User: The target is acyl-coenzyme A thioesterase 13 from Caenogastropoda: MPHKAARALEIMRAFAKKRISSGRFDSAVLSKAIITGGSEGHVKCKIPVTPELLNGIGTLHGGAVATMVDSVSTWALVSVGKNVPGVSVDLSISFMKAANPGDTVVVEARVSHLGRRLAFLNVDVTSRSTGSLLAQGRHTKFVGGLGEKKNSTESSSTC

The starting design is a 66-residue minibinder: MSERERRQKIAEDILDELEAAGLDEEAQIDRALDIIDERVGSDEDNFYFGFQTFVRFLQALDEREQ

Predicted complex (target, then binder):
């Protein structure tokens, strides 16, 4: 594995681990996620479709898919540039096919473009069992403040 | 001392300690994140400082291998 890719993986694994450990909103969706590979601005993971992720008709909840797109693309983002997660300004998801209980989804995210102020991220969600494309996401994040005064230890009271 | 300088110092101190303990690189990386969380906190107020310190640790590790 190229050295830069190995470091990108370590960065993404660390960020995911810290966020999952501390983030209550995302943990039901992401707590069993396993990063299976990646490089600078690219991550691939697998997430089992467990019962708590199902909607009322017994398929993977669209909100869980949205959480996967949001969070996993952010993991890809933190591996490049200033290693900041940014703030979402657009999240768009096309749902193409339902994922069934008992399946595992493969979530693959890429930084398609990193500008000074904006990052553009793409995500594919596929069924591991069939290979079918289940969803595609586009995520635009504001990453401005490269060199601007945003304190990384800023109190939660100043969100 | 600036936050950037503080993160760099913490990262270098941890690397010094892990090298002195004789751990290989993989073990150093695995242990570093836990040590950072213990020293700077893993709560929301300290999340980004801790994460950025880990990134500095990886950079310091690479710089010493040249």
């Amino acid at each position: 594995m190229p050295h830069k890719a190995a470091r990108a993986l370590e960065i993404m694994r660390a960020f995911a681990k810290k966020r999952i450990s501390s983030g209550r909103f995302d943990s039901a969706v992401l707590s069993k996620a396993i990063i299976t590979g990646g490089s600078e601005g690219h991550v691939k993971c697998k997430i089992p479709v467990t019962p708590e992720l199902l909607n009322g008709i017994g398929t993977l909840h669209g909100g869980a898919v949205a959480t996967m797109v949001d969070s996993v693309s952010t993991w890809a983002l933190v591996s490049v540039g200033k290693n900041v997660p940014g703030v979402s300004v657009d999240l768009s998801i096309s749902f193409m096919k339902a994922a069934n209980p008992g399946d595992t989804v493969v979530v693959e995210a890429r930084v398609s473009h990193l500008g000074r102020r904006l990052a553009f991220l793409n995500v594919d969600v596929t069924s591991r069992s069939t290979g079918s494309l289940l969803a595609q996401g586009r995520h635009t994040k504001f990453v401005g403040g490269l060199g601007e005064k945003k304190n990384s230890t800023e109190s939660s009271s100043t969100c | 001392m600036s936050e950037r300088e503080r993160r760099q110092k913490i990262a270098e101190d941890i690397l010094d300690e892990l090298e002195a303990a004789g751990l290989d690189e993989e073990a150093q990386i695995d242990r570093a994140l836990d040590i950072i969380d213990e020293r700077v906190g893993s709560d929301e107020d300290n999340f980004y400082f801790g994460f950025q310190t880990f990134v500095r640790f990886l950079q310091a590790l690479d710089e010493r291998e040249q």

How does it sit on the target?

Reply: Its second and third helices lie against a target helix rich in basic residues. Binder Leu33, Phe47, Phe51, Phe54, Val55 and Leu58 cover a patch around target Ile11, Ala14 and Phe15. Around them, binder Glu25 and Asp62 form salt bridges with target Arg7, while binder Asp34, Asp37 and Glu44 pair with target Lys17, Lys18 and Arg19, respectively. Every structure and binding outcome here is computed, with none measured.

User: Is Glu3Ile beneficial, detrimental or neutral?

Reply: Neutral, by prediction. Binder Glu3, in the first helix, only grazes target Asn151, and isoleucine rests against target Glu154 instead. This peripheral contact brings no evident advantage, so the starting design remains the incumbent.

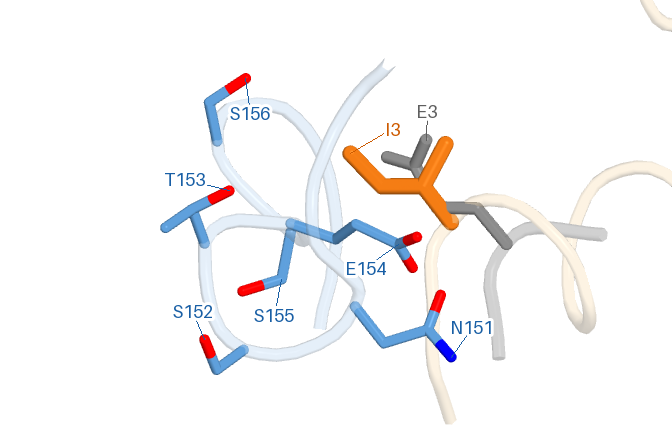
Glu3Ile is shown near target Asn151 and Glu154, with the old side chain gray, the new one orange and target residues blue. Each close-up shows one of several predicted models, with close polar atoms joined by dashes; the text follows the consensus of the predictions, so the two can differ.

User: Could Glu44Lys+Phe47Met+Leu58Phe+Asp62Thr weaken the interaction?

Reply: Yes, it is predicted to weaken it greatly. The design has no reliable placement, so its contacts are unknown. The replacements remove the acids paired with target Arg19 and Arg7 and reshape two packing residues in the third helix, but none can be blamed individually.

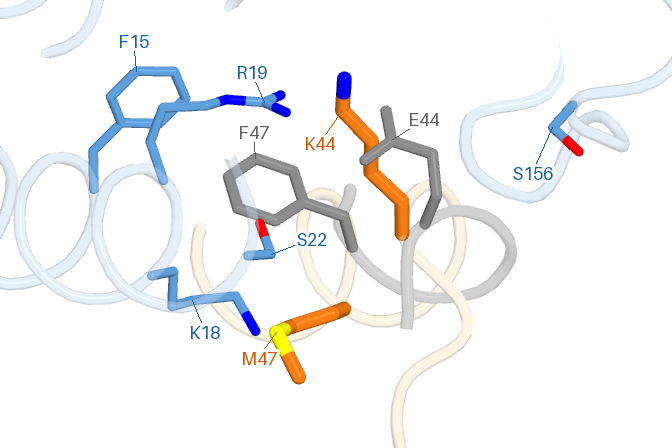
Phe47Met and Glu44Lys are overlaid on the earlier pose beside target Phe15, Lys18 and Arg19.

User: For Ser42Leu, which way does binding move?

Reply: Sharply downward in the prediction. Binder Ser42, in a loop, brushes target Lys18, whereas leucine packs against it. Binder Phe47 and Phe51 both lose that lysine, and binder Asp34 loses its bridge to target Lys17, although Phe51 gains target Ala14. Leucine may displace more useful contacts than it supplies.

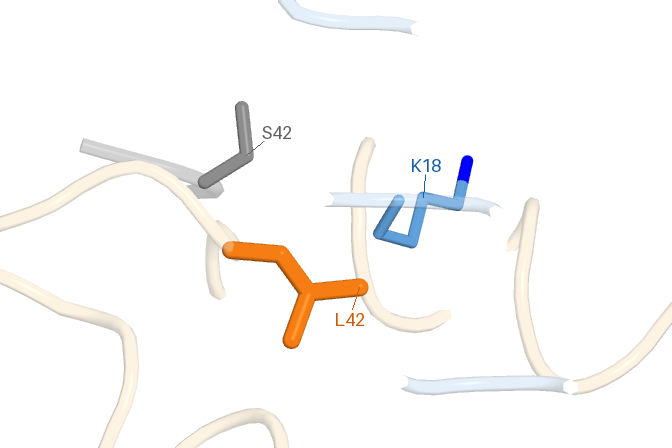
Ser42Leu appears beside target Lys18, with the old binder overlaid on the new pose.

User: Which label fits Arg7Ile+Ile29Trp+Phe51Ser+Val55Leu?

Reply: Strongly detrimental, as modelled, and no dependable bound arrangement emerges. In the incumbent, binder Arg7 has no steady partner, Ile29 meets target Glu10, and Phe51 and Val55 share target Ile11 and Asn83. Losing the Phe51 ring, which also reaches target Phe15, Lys18 and Val78, is a plausible cause, though the other replacements may contribute.

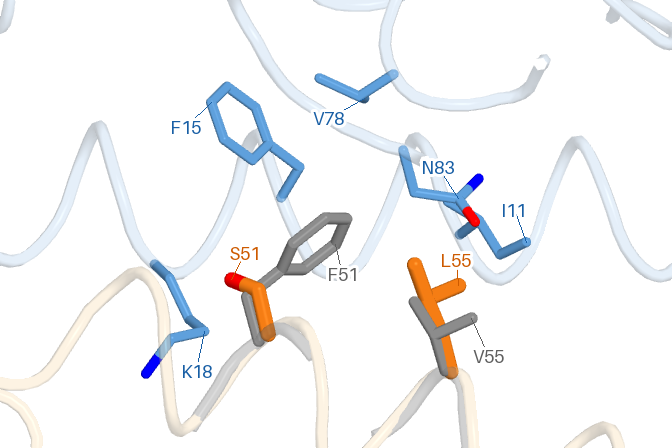
Phe51Ser and Val55Leu are overlaid on the earlier pose near target Ile11, Phe15, Val78 and Asn83.

User: Could Leu33Met loosen binding?

Reply: Yes, weaker binding is expected. Binder Leu33, in the second helix, touches target Ala14 and Lys18. Methionine keeps only the lysine, which binder Phe51 now loses. Branched leucine may fit over the small alanine better than a flexible, unbranched chain does.

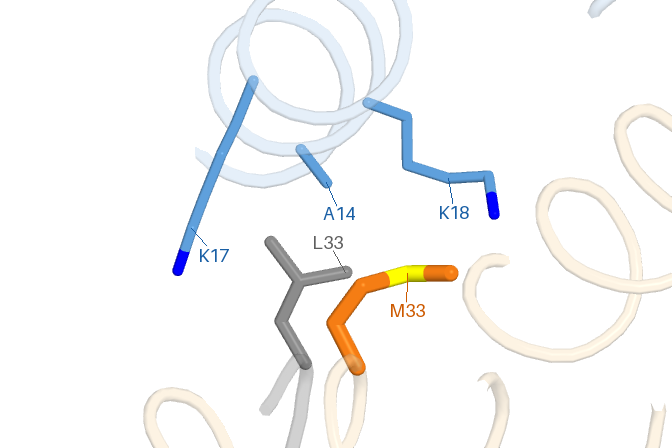
Leu33Met is shown with target Ala14, Lys17 and Lys18.

User: What is the direction of any change with Tyr48Ser?

Reply: No clear change is predicted. Binder Tyr48, in the third helix, hydrogen-bonds to target Arg19 and lies against Pro85. Serine makes no lasting contact, and the binder shifts. Those tyrosine contacts appear dispensable here, but the incumbent stays.

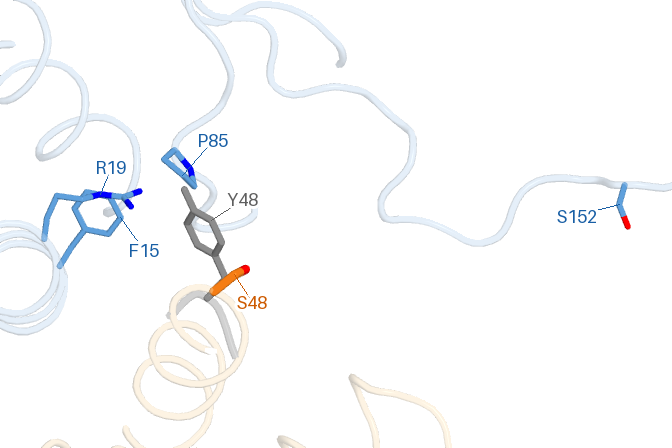
Tyr48Ser is shown with target Phe15, Arg19 and Pro85.

User: How would you classify Asp37Glu+Asp45Tyr+Phe51Trp+Leu58Phe?

Reply: Highly detrimental, by prediction, with no trustworthy pose. Binder Asp45 has no steady contact to lose, but the other replacements lengthen the acid paired with target Lys18 and enlarge two residues over target Ile11. Crowding is possible, though their effects cannot be separated.

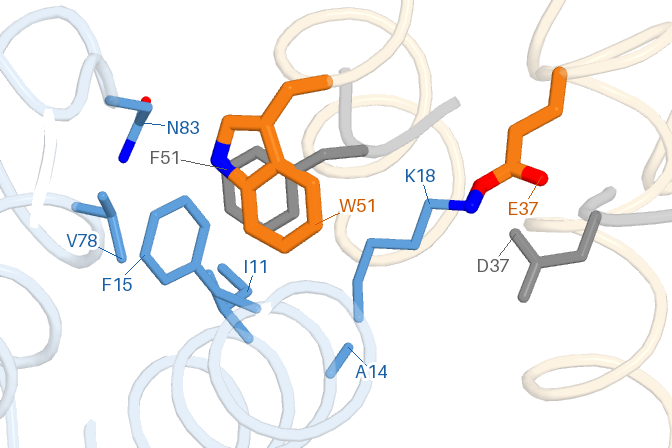
Phe51Trp and Asp37Glu are shown among target Ile11, Phe15, Lys18 and Asn83.

User: Might Glu25Gln+Phe47Tyr+Val55Asn+Glu65Lys weaken the interaction?

Reply: Yes, a large loss is predicted, and the binder's placement becomes uncertain. Binder Glu25 bridges to target Arg7 and Glu65 skims it, so the design removes negative charge near that arginine. It also adds polar groups where the binder covers target Phe15 and Ile11. Either change could hurt.

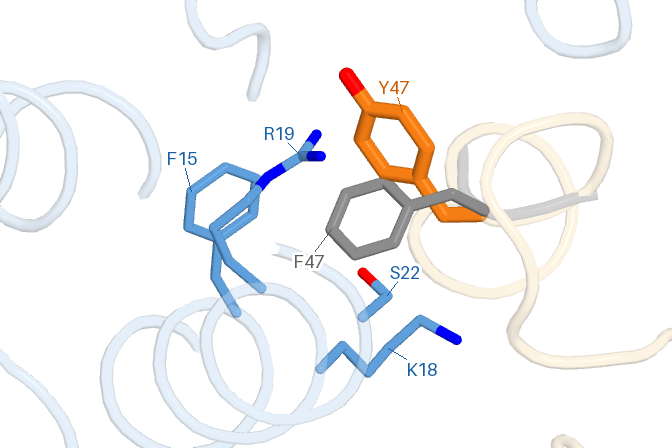
Phe47Tyr is overlaid on the earlier pose beside target Phe15, Lys18 and Arg19.

User: Which way does binding go with Phe47Tyr alone?

Reply: Steeply downward, as computed. Binder Phe47, in the third helix, nestles against target Phe15, Lys18 and Arg19, while tyrosine retains only Arg19. The added hydroxyl probably suits this site poorly, since an aromatic ring and the carbon stretches of basic side chains offer a largely nonpolar surface.

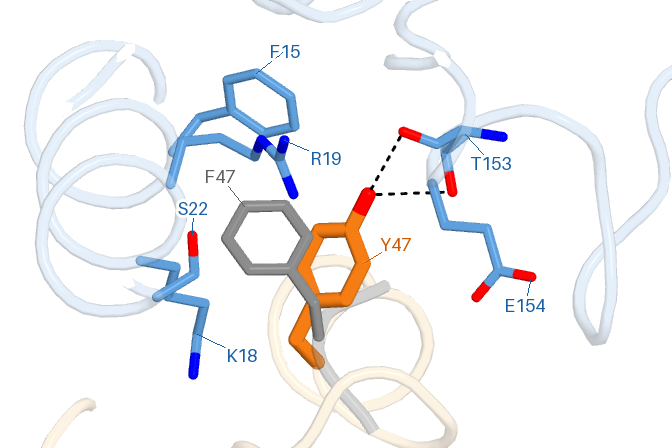
Phe47Tyr is shown with target Phe15, Lys18, Arg19 and Ser22.

User: Choose a label for Asp45Asn+Phe47Tyr+Leu58Ile+Asp62Glu.

Reply: Strongly detrimental, in the prediction. Binder position 45 stays unengaged and Ile58 keeps leucine's partners, but Tyr47 loses target Phe15, and Glu62 merely touches target Arg7, without the salt bridge or the His3 contacts. The pose shifts: binder Glu65 gains a bridge to target Arg7, while Asp34 loses target Lys17 and Phe51 loses target Lys18 and Asn83. Phe47Tyr, damaging alone, could explain much of this.

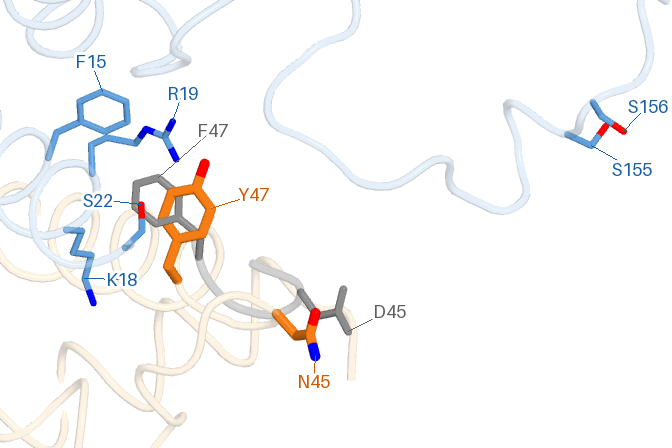
Phe47Tyr and Asp45Asn are shown with target Phe15, Lys18 and Arg19.

User: Could Arg7Glu+Glu26Arg+Arg31Gln+Glu44Asp weaken binding?

Reply: Unlikely; it is predicted to strengthen it, and this design becomes the incumbent. Binder Glu26, in the second helix, has no steady partner, but arginine there bridges to target Glu10. Shortening binder Glu44 to aspartate moves its salt bridge from target Arg19 to Arg24. Binder positions 7 and 31 make no stable contact before or after. Better charge matching is a reasonable inference, although no single replacement can take the credit.

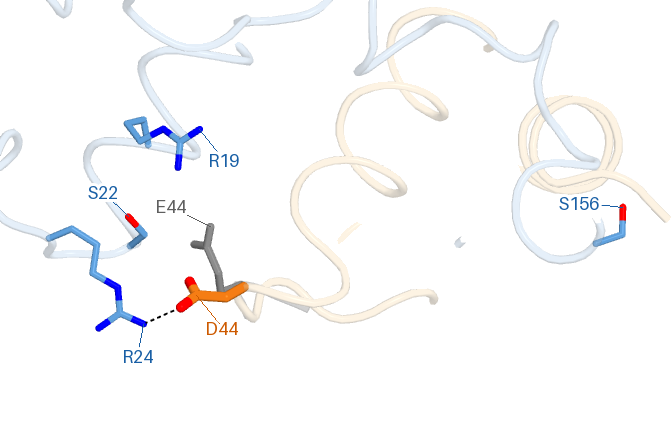
Glu44Asp is shown with target Arg19, Ser22 and Arg24.

User: In which direction does Asp62Arg take this incumbent?

Reply: Far downward in predicted binding, leaving no convincing pose. Binder Asp62, near the end of the third helix, hydrogen-bonds to target His3 and pairs with target Arg7. Arginine puts a long, positive side chain there, probably exchanging attraction for repulsion.

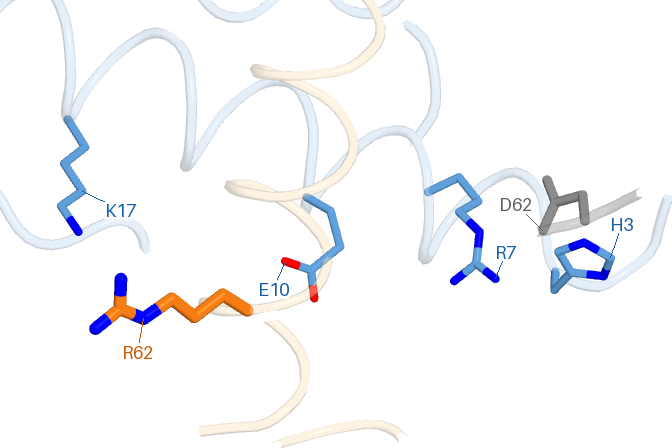
Asp62Arg is overlaid on the earlier pose near target His3, Arg7 and Glu10.

User: Is Ile10Val beneficial, detrimental or neutral?

Reply: Neutral, as modelled. Neither side chain at this position in the binder's first helix steadily touches the target. Binder Phe54 picks up target Glu10 without evident benefit, and the replacement is not kept.

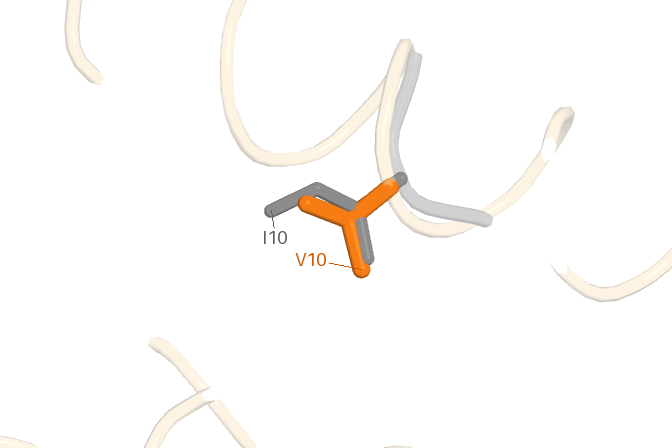
Ile10Val is shown with no target residue close enough to draw.

User: Could Gln52Met weaken the interaction?

Reply: Unlikely; stronger binding is predicted, and the replacement joins the incumbent. Binder Gln52, in the third helix, hydrogen-bonds to the backbone of target Lys82 and Asn83. Methionine instead lies against Asn83, perhaps covering this loop without the cost of stripping water from an amide. Binder Phe54 also gains target Glu10, but that happens with the neutral Ile10Val too, so it is a doubtful explanation.

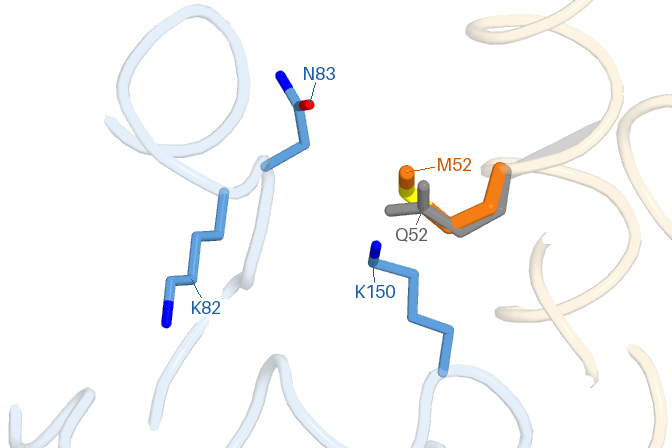
Gln52Met is shown with target Lys82, Asn83 and Lys150.

User: Does Glu3Asp move binding up or down?

Reply: Neither, by prediction. Binder Glu3 has only a glancing contact with target Lys150 in the incumbent, and the shorter aspartate has no steady one. Little seems at stake here, and Glu3 stays.

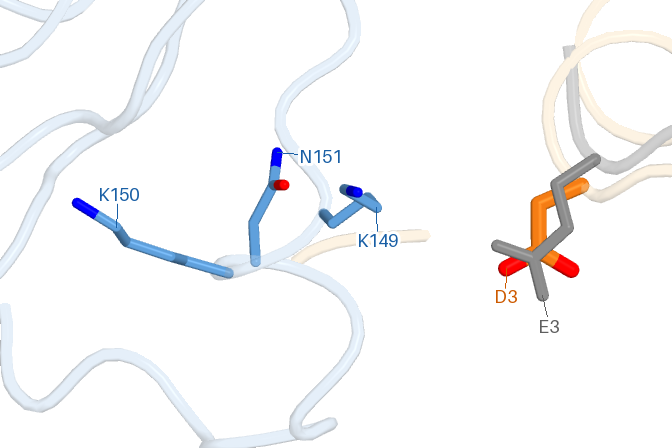
Glu3Asp is shown near target Lys149, Lys150 and Asn151.

User: Which label does Phe51Tyr get?

Reply: Detrimental, by a wide predicted margin. Tyrosine keeps target Ile11, Phe15 and Lys18, but trades packing against Val78 and Asn83 for a hydrogen bond to the Asn83 backbone. Binder Met52 loses target Asn83, and binder Leu33 loses target Lys17. The new bond apparently cannot repay the disturbed nonpolar fit.

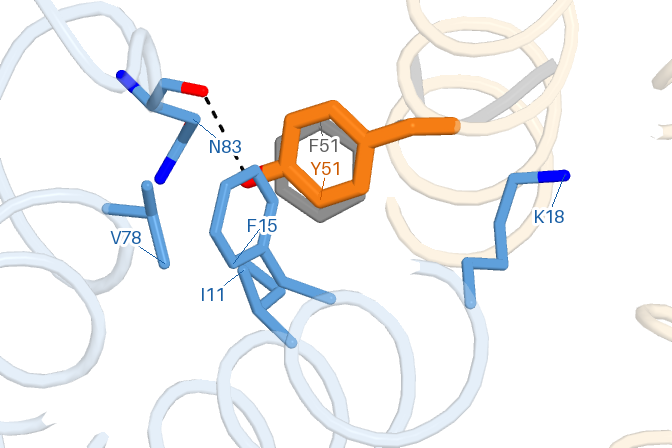
Phe51Tyr is shown among target Ile11, Phe15, Lys18, Val78 and Asn83.

User: Might Tyr48Leu+Phe49Leu+Phe51Val+Arg56Gln reduce binding?

Reply: Yes, a severe drop is expected, and the binder cannot be placed reliably. In the incumbent, binder Tyr48 hydrogen-bonds to the backbone of target Lys82 and Asn83 and touches Val84, Pro85 and Lys150. Binder Phe49 just reaches target Asn151, and binder Arg56 has no steady partner. Shrinking Phe51 may leave a central gap, but the other lost rings could matter too.

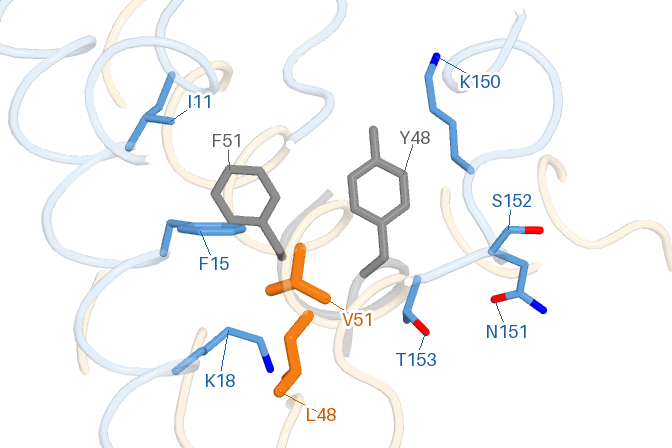
Tyr48Leu and Phe51Val are overlaid on the earlier pose near target Ile11, Phe15, Lys18 and Lys150.

User: For Glu7Trp, what is the direction of any change?

Reply: Sharply downward, as modelled. Neither residue at binder position 7 holds a target contact, yet the pose shifts, and binder Leu33, Phe51 and Leu58 lose target Lys17, Lys18 and Ile11, respectively. The contacts do not explain how this first-helix replacement causes the shift.

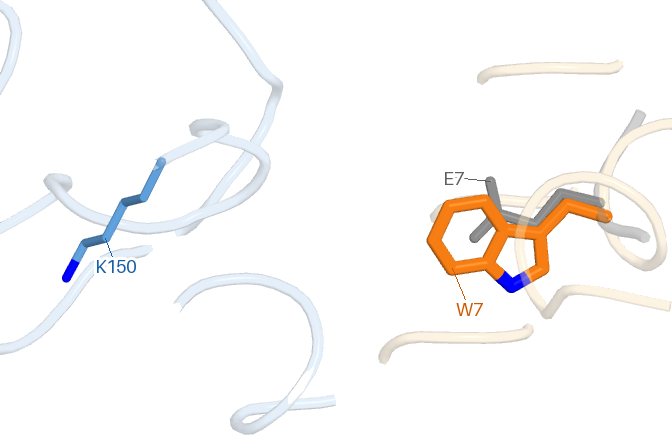
Glu7Trp is shown with target Lys150.

User: Which design is best overall?

Reply: The predictions favor the incumbent carrying Arg7Glu+Glu26Arg+Arg31Gln+Glu44Asp+Gln52Met: MSEREREQKIAEDILDELEAAGLDERAQIDQALDIIDERVGSDDDNFYFGFMTFVRFLQALDEREQ

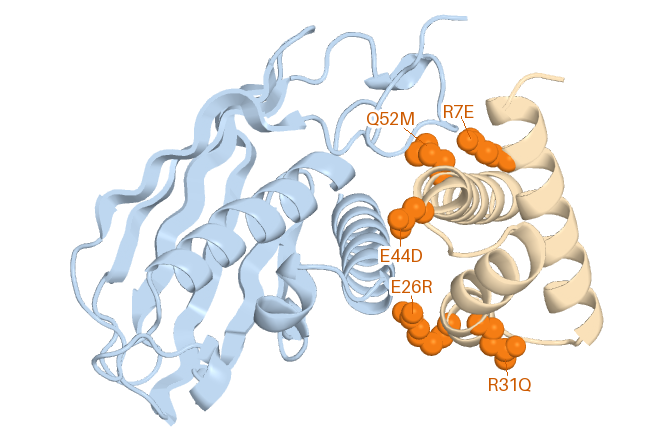
The final complex shows the target in pale blue and the binder in pale orange, with side chains that differ from the start as orange spheres.

User: What does this target want from a binder?

Reply: The predictions favor a closely fitted nonpolar center over target Ile11, Ala14, Phe15 and Val78. On the binder, that means phenylalanine at 47 and 51 and leucine at 33, with methionine at 52 against the neighboring target loop. Binder Phe54, Val55 and Leu58 complete the surface, though no design tests them singly.

Around that center, they favor complementary charges: binder Glu25 and Asp62 at target Arg7, and binder Asp34 and Asp37 at target Lys17 and Lys18. Binder Arg26 and Asp44, facing target Glu10 and Arg24, are supported only as part of a group of replacements.

They disfavor hydroxyls on the rings at binder 47 and 51, methionine at 33, arginine at 62, leucine at 42 and tryptophan at 7. Binder positions 3 and 10 tolerate the replacements tried, as does 48 when changed alone in the starting design, but having little target contact does not guarantee that a position is free to change.